Biochemist: The target is formylmethanofuran dehydrogenase from Candidatus Methanollivieraceae, possibly a single domain of it: MTFDLTIVTYEDRDIFREEDIFSESYIERAAVIELDEEEMKRYGVSEGENILLHNDDGEVVVKVKRSEEEGGGIGYMPRSPWSSILLSEETKGGILGYKHIKVNAKKTNAPVTDLKVLFK

The starting binder is a nanobody of 121 residues: QVQLQESGGGLVQPGGSLRLSCAASGRTIRRFFVSWFRQAPGKEREFVAVAIPNTDEIFYADSVQGRFTVSRDDAKNTVYLQMNSLKPEDTAVYYCAIIDARLVLDGLAYWGQGTQVTVSA

Predicted complex (target, then binder):
């Protein structure tokens, strides 16, 4: 079952530091999408489950976290390698491309995308 | 199918600079992750840098941060690694590798053959 989301990205001081983007600790903090409880119920996903996000620009697997923010059809992601995969180049001169990333989403058993593993 | 050809390696003094090129043929690599790795004798292959497709974002290993810069020239379908302030520890075979961002789950990475960089007094 696939569903549509609009991703809004935000900066997080600890995530935006780039010291070890391949560490398990960094991946656990950065490779996430935050959905409110109503969105999770609507789409049949739970906190801790993995979802595949994809659009014409890329695809990435991230883990669901509960959001305190209310947002129908909206997922929040920190700015990171994972959210950047989905960005379009067409409006990168402004900030709009970082705030309104359109994706299709679905539950998956695939592991969270580990950038180091992609090149094996 | 894509073929990658690295070039620009060589022998250089400590503190010197080199510019590596990774030229791609067969497909436009605009929507690919482009990464540089290196491998010294007897060591595991080490991540150096990755350029994220469709954005200006580039991520570097801590050991090269501030000394190495990745750039791309889409018209030439080529990615560059500018290496400054080189140290003996940077001695390795340098590889470029790419993977299609649209096929992350099912795609295969393409690897170049590598180019030798030697930094010695």
């Amino acid at each position: 079952m696939t569903f549509d989301l609009t991703i809004v990205t935000y900066e997080d001081r600890d995530i935006f530091r780039e010291e070890d983007i391949f560490s398990e600790s960094y991946i656990e903090r950065a490779a996430v999408i935050e959905l409110d409880e109503e969105e999770m119920k609507r789409y049949g996903v739970s906190e801790g489950e993995n979802i595949l996000l994809h659009n014409d620009d890329g695809e990435v697997v991230v883990k669901v976290k509960r959001s305190e923010e209310e947002g129908g059809g909206i997922g929040y992601m920190p700015r990171s390698p994972w959210s950047s995969i989905l960005l379009s180049e067409e409006t990168k001169g402004g900030i709009l491309g970082y705030k309104h990333i359109k994706v299709n989403a679905k539950k998956t058993n695939a592991p969270v995308t580990d950038l180091k593993v992609l090149f094996k | 199918q894509v073929q990658l050809q690295e070039s620009g390696g060589g022998l250089v003094q400590p503190g010197g600079s080199l510019r590596l090129s990774c030229a791609a043929s067969g497909r436009t690599i605009r929507r690919f992750f482009v990464s540089w790795f290196r491998q010294a004798p007897g060591k595991e292959r080490e991540f150096v840098a990755v350029a994220i497709p469709n954005t200006d974002e580039i991520f570097y290993a801590d050991s090269v941060q501030g000394r190495f810069t990745v750039s791309r020239d889409d018209a030439k379908n080529t990615v560059y690694l500018q290496m400054n302030s080189l140290k003996p520890e940077d001695t390795a075979v340098y590889y470029c590798a790419i993977i299609d961002a649209r096929l992350v789950l099912d795609g295969l990475a393409y690897w170049g053959q590598g180019t030798q960089v030697t930094v010695s007094a």

Numbering each chain sequentially, where do they meet?

Structural biologist: Every structure and outcome here is computed, not measured. The target offers a hydrophobic surface that includes Phe22, Pro81, Ile85, Leu118 and Phe119, with acidic Asp56, Asp57, Glu59 and Glu89 nearby. The binder starts with Phe33, Ser35, Phe37, Ala97, Ile99, Ala109 and Trp111 gathered around target Phe119, while Arg30 and Arg31 in its CDR1 loop form salt bridges to target Glu89 and Asp57. That design is our initial baseline.

Biochemist: Does A101S weaken or strengthen binding to the target?

Structural biologist: Neither; predicted binding is steady. This CDR3 residue keeps its backbone hydrogen bond with target Glu59, and serine adds a bond to the backbone of target Asp57. That brings no evident gain, so the baseline keeps alanine.

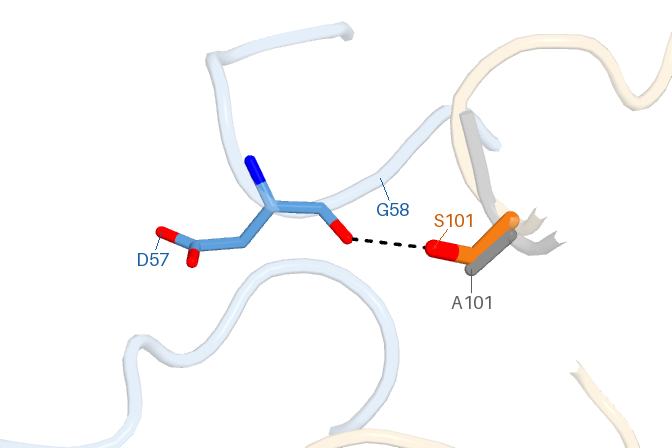
A101S beside target Asp57 and Gly58, with the old side chain gray, the new one orange and target residues blue. Only one of the repeated predictions is pictured each time, with dashes for its possible hydrogen bonds; only those that persist from model to model count as bonds in the text.

Biochemist: What does N54T do to the strength of the complex?

Structural biologist: Nothing notable in the prediction. Asn54, in CDR2, only grazes the target, whereas threonine rests against target Leu87 and Glu89. Elsewhere, binder Glu57 gains a salt bridge to target Arg79, and binder Leu105 leaves target Val61. The baseline stands.

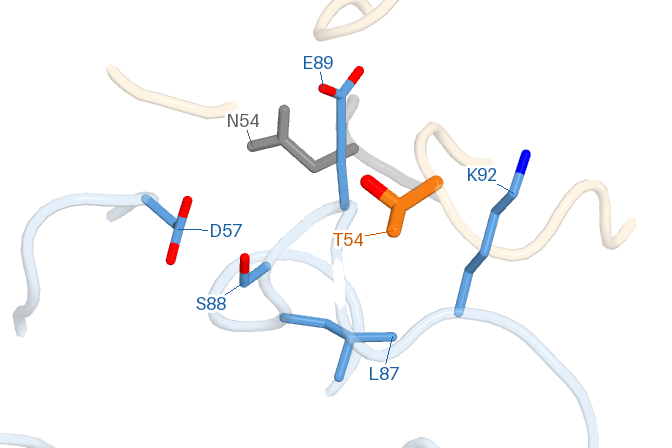
N54T near target Leu87, Ser88 and Glu89.

Biochemist: How would S35D change the interaction with the target?

Structural biologist: It would be expected to weaken it greatly. Ser35 in CDR1 lies against target Phe119, and the aspartate design cannot be placed reliably. Burying a charge beside an aromatic ring is probably too costly, so serine stays.

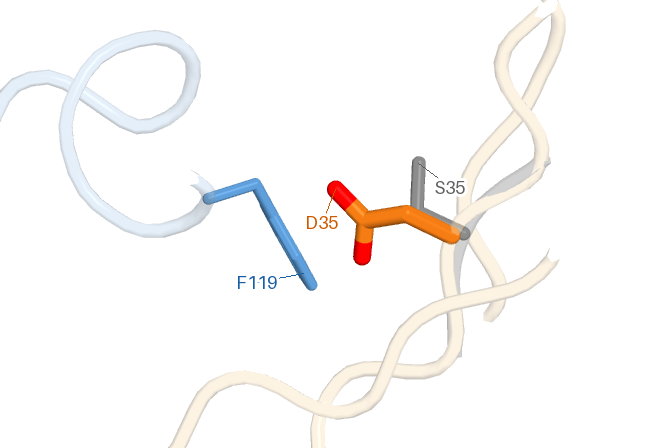
S35D laid onto the earlier design's pose, beside target Phe119.

Biochemist: Is E57M something I'd regret ordering, binding-wise?

Structural biologist: No, it improves predicted binding. Glu57 in CDR2 hydrogen-bonds to target Ser84; methionine instead lies against target Phe16 and Ser80, and binder Ile52 gains contact with target Pro81. A flexible, nonpolar chain seems to suit this patch, even though the binder loses a salt bridge to target Lys92. This design becomes the baseline.

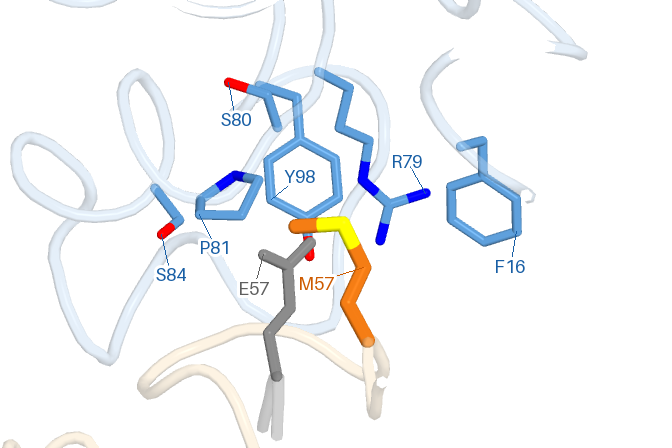
E57M among target Phe16, Ser80, Pro81 and Ser84.

Biochemist: Were the binder to carry F33Q, how would it fare relative to that baseline?

Structural biologist: Far worse, the prediction says. Phe33 in CDR1 touches target Ile85 and Leu115, and with glutamine no trustworthy arrangement emerges. A polar amide presumably cannot replace a ring against those hydrophobic side chains.

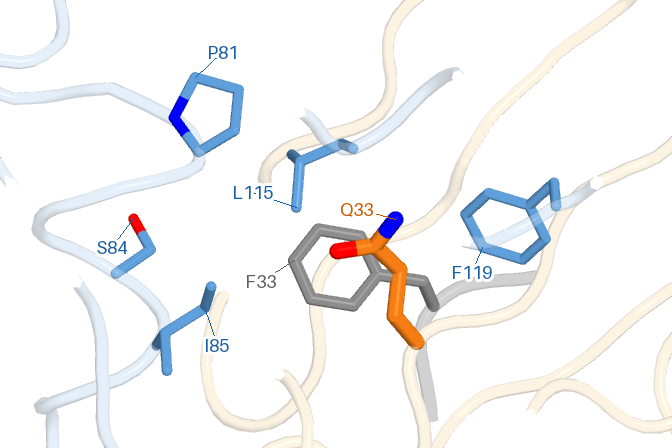
F33Q with target Pro81, Ile85 and Leu115.

Biochemist: Would you classify the effect of V104M on affinity as enhancing, neutral or detrimental?

Structural biologist: Neutral, as modelled. Val104 in CDR3 already contacts target Ile85 and Leu118. The longer methionine keeps both and reaches target Thr113, so there seems to be room but little to gain. Valine stays.

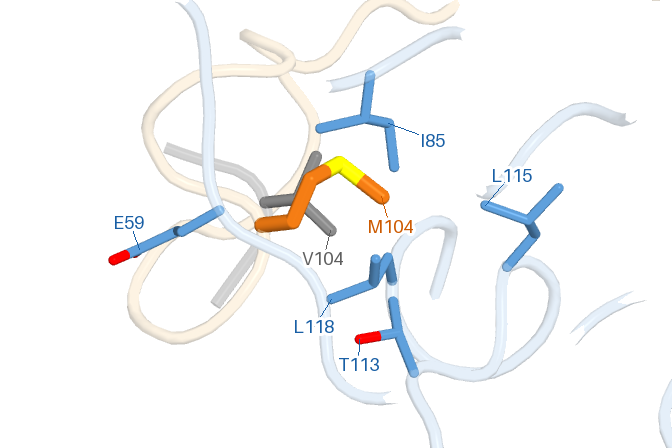
V104M beside target Ile85, Thr113 and Leu118.

Biochemist: Does F33Y weaken or strengthen binding?

Structural biologist: It weakens predicted binding. Tyrosine keeps target Ile85 and Leu115 and adds Leu118 and Phe119, but the binder's Met57, Val104 and Leu105 lose their packing against target Phe16, Ile85 and Glu59, respectively. Accommodating the hydroxyl may shift the interface at a cost that new backbone hydrogen bonds to target Glu59 don't repay. Phenylalanine stays.

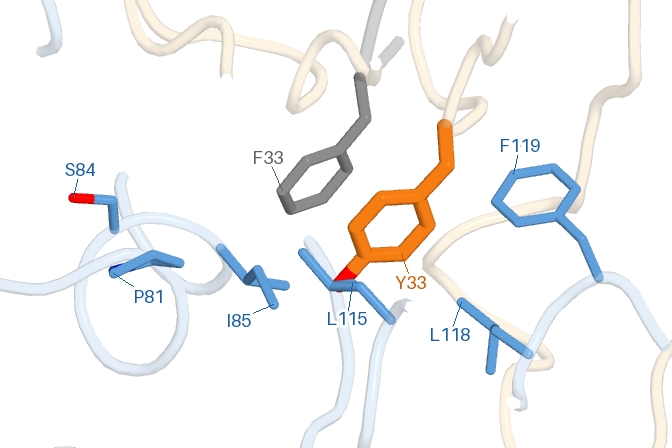
F33Y among target Ile85, Leu115, Leu118 and Phe119.

Biochemist: What does N54H do to the strength of the complex?

Structural biologist: Nothing notable is predicted. In this baseline, Asn54 touches target Leu87 and Glu89 and hydrogen-bonds to the Leu87 backbone. Histidine keeps only the packing against Leu87. Binder Arg30 loses its salt bridge while binder Arg45 gains a bond to the backbone of target Lys120, so gains and losses may cancel. The baseline is unchanged.

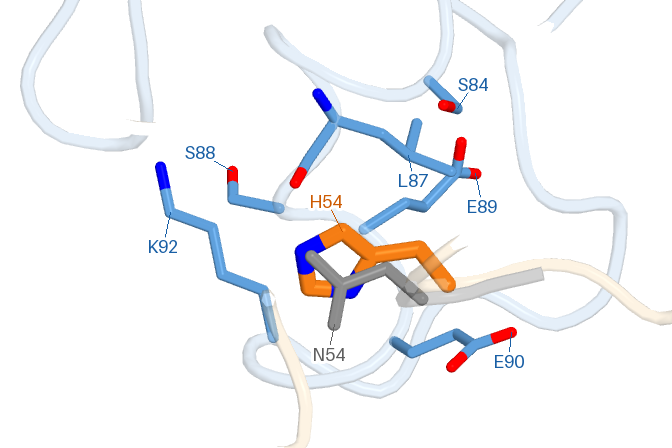
N54H near target Leu87, Ser88 and Glu89.

Biochemist: How would N54D together with R102K change the interaction?

Structural biologist: They would weaken it, by the prediction. Asp54 loses the bond to target Leu87, and binder Arg30 loses its salt bridge to target Glu89. In CDR3, Lys102 bonds to the backbone of target Asp56 and touches Asp57, which arginine only skims. An acid near target Glu89 may be unfavorable, but the mutations aren't separated, and neither is kept.

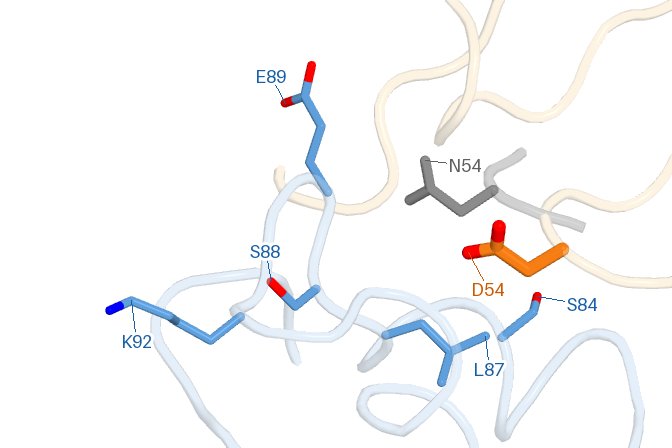
N54D near target Leu87, Ser88 and Glu89.

Biochemist: Would I regret ordering I29L with N54K?

Structural biologist: No, computed binding improves, and both enter the baseline. Binder position 29, in CDR1, has no consistent target contact with either side chain. Lys54 hydrogen-bonds to the backbones of target Ser84, Ile85 and Leu87, where asparagine reaches only Leu87. A long chain ending in an ammonium group suits such backbone carbonyls, though this design alone cannot assign the credit.

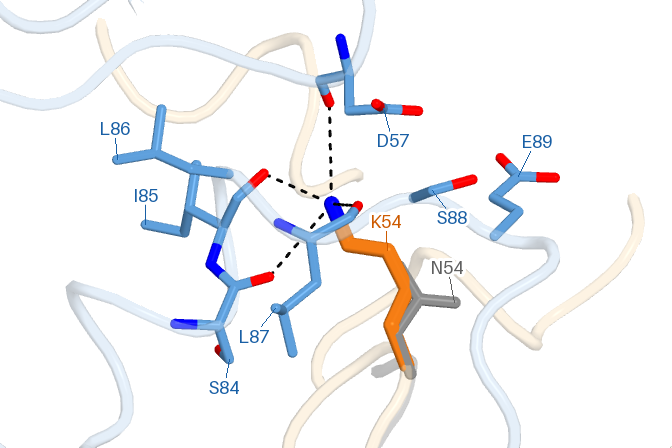
N54K among target Ser84, Ile85, Leu87 and Glu89.

Biochemist: Were the binder to carry A101S now, how would it fare?

Structural biologist: Better than the baseline, as predicted, so serine is carried forward. Ala101 only brushes target Gly58 and Ile85, while serine settles against Ile85; binder Leu105 loses contact with target Thr113. These small changes don't really explain the gain. The same mutation is neutral in the starting design, so its value appears to depend on the surrounding sequence.

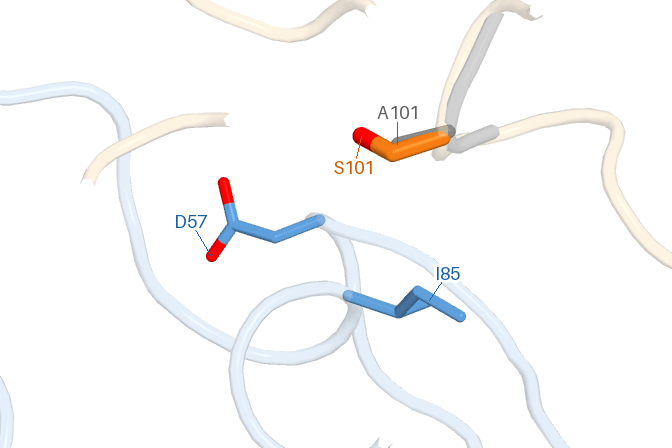
A101S beside target Asp57 and Ile85.

Biochemist: Classify F33L with T55E for affinity: enhancing, neutral or detrimental?

Structural biologist: Strongly detrimental in the prediction. Phe33 now spans target Pro81, Ile85 and Leu115, but leucine reaches only Ile85. In CDR2, Glu55 forms a salt bridge with target Arg79, whereas threonine hardly engages the target. Binder Lys54 also loses its bond to target Ser84. I suspect the missing ring, but either mutation could be responsible, and both are dropped.

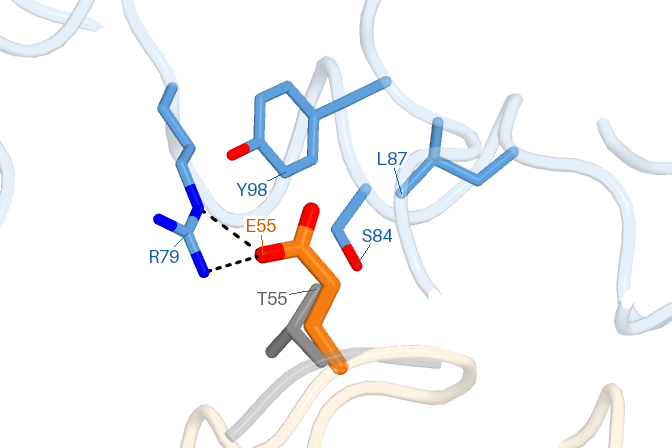
T55E beside target Arg79, Ser84 and Leu87.

Biochemist: Does S101Y weaken or strengthen binding?

Structural biologist: It sharply weakens modelled binding. Tyrosine still touches target Ile85, but binder Ala109 loses its backbone hydrogen bond with target Leu118. The bulky ring may push CDR3 out of position. Serine stays.

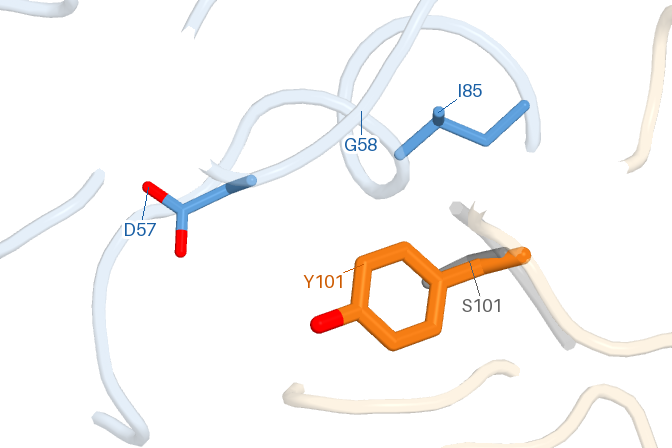
S101Y near target Asp57, Gly58 and Ile85.

Biochemist: What do K54N and M57L together do to the strength of the complex?

Structural biologist: They are predicted to weaken it greatly. Asn54 keeps the bond to target Leu87 but gives up those to Ser84 and Ile85. Leu57 retains methionine's contacts with target Phe16 and Ser80, yet misses Arg79. Either loss could matter, and the baseline holds.

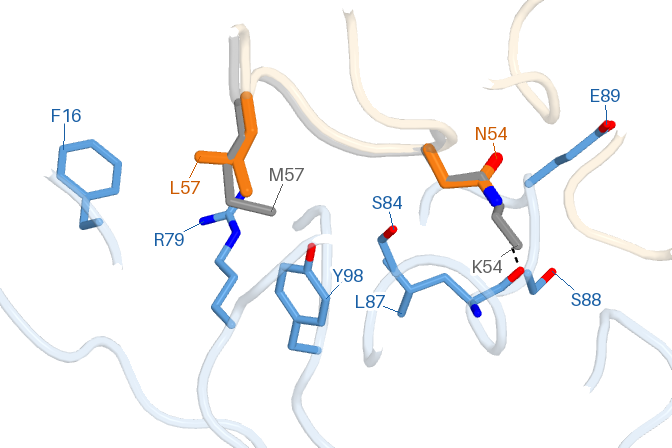
K54N and M57L with target Phe16, Arg79, Ser84 and Leu87.

Biochemist: How would K54N alone change the interaction?

Structural biologist: It would greatly weaken the computed interaction. Here asparagine merely touches target Leu87, with none of lysine's bonds to the target backbone, and binder Ala97 and Ala109 lose contacts with target Phe119 and Leu118, respectively. This isolates Lys54 as important, so it stays. It also means the previous design tells us little about leucine at binder position 57.

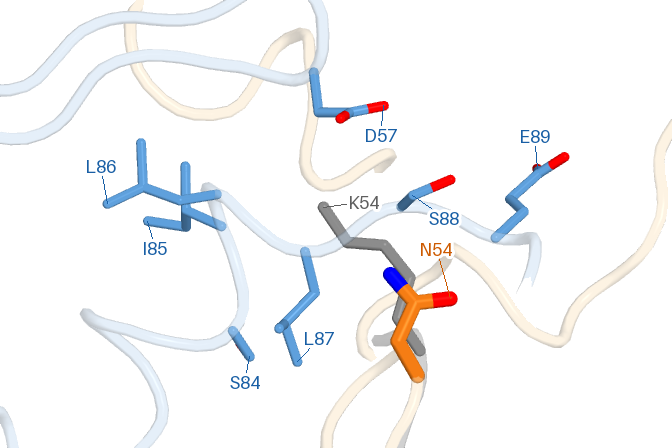
K54N among target Ser84, Ile85, Leu87 and Glu89.

Biochemist: Is S101I something I'd regret ordering?

Structural biologist: Probably; predicted binding gets much worse. Isoleucine contacts target Ile85 as serine does, but the binder's Phe33, Lys54 and Ala97 lose their packing against target Leu115, Ile85 and Phe119, respectively. As with tyrosine, extra bulk seems to unsettle the interface, so serine remains.

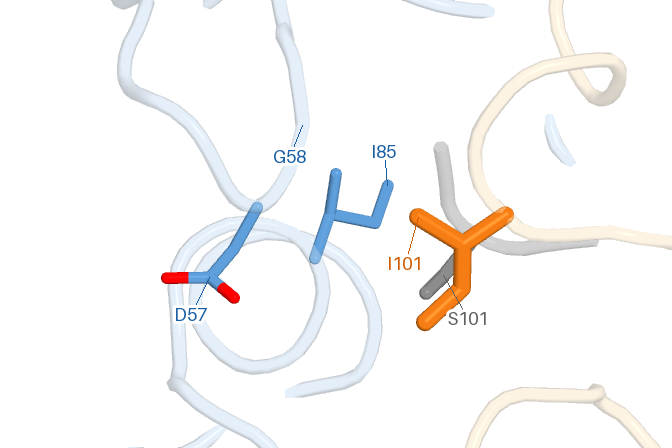
S101I near target Asp57, Gly58 and Ile85.

Biochemist: Were the binder to carry F33R and P53S, how would it fare against the baseline?

Structural biologist: Far worse, by the prediction. Phe33 covers target Pro81, Ile85 and Leu115, while Pro53 in CDR2 just grazes target Ser84. The new design has no dependable placement, so its contacts can't be read. A charge on that hydrophobic patch is a plausible cause, although losing proline could also loosen the loop. Neither is kept.

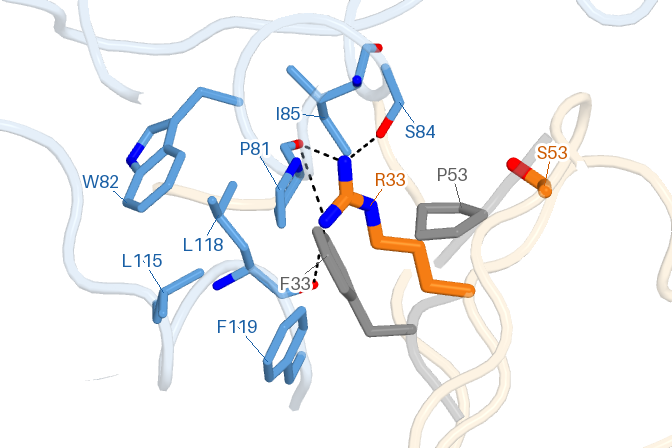
F33R and P53S with target Pro81, Ser84, Ile85 and Leu115.

Biochemist: Which design comes out best overall?

Structural biologist: The one carrying I29L, N54K, E57M and A101S. It is predicted to bind far better than the start, with a confidently modelled interface. Its sequence is: QVQLQESGGGLVQPGGSLRLSCAASGRTLRRFFVSWFRQAPGKEREFVAVAIPKTDMIFYADSVQGRFTVSRDDAKNTVYLQMNSLKPEDTAVYYCAIIDSRLVLDGLAYWGQGTQVTVSA

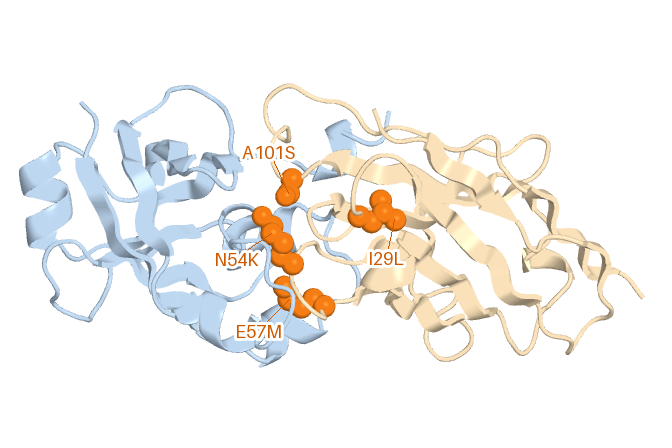
The whole final complex, with the target pale blue, the binder pale orange and side chains that differ from the start as orange spheres.

Biochemist: So what does this target want from a binder?

Structural biologist: The predictions favor hydrophobic coverage combined with hydrogen bonds to the target backbone. On the binder, that means phenylalanine at 33 against target Pro81, Ile85 and Leu115; lysine at 54 reaching the backbones of target Ser84, Ile85 and Leu87; and methionine rather than glutamate at 57 beside target Phe16. Binder position 101 does best small, with serine preferred in the improved design, while 104 accepts valine or methionine. Any contribution from binder Leu29 is unresolved.

The favored design also keeps target Phe119 surrounded by binder Ser35, Phe37, Ala97, Ile99, Ala109 and Trp111, though of these only position 35 is varied. The predictions argue against aspartate there, glutamine or even tyrosine at 33, a return to asparagine at 54, and bulky side chains at 101.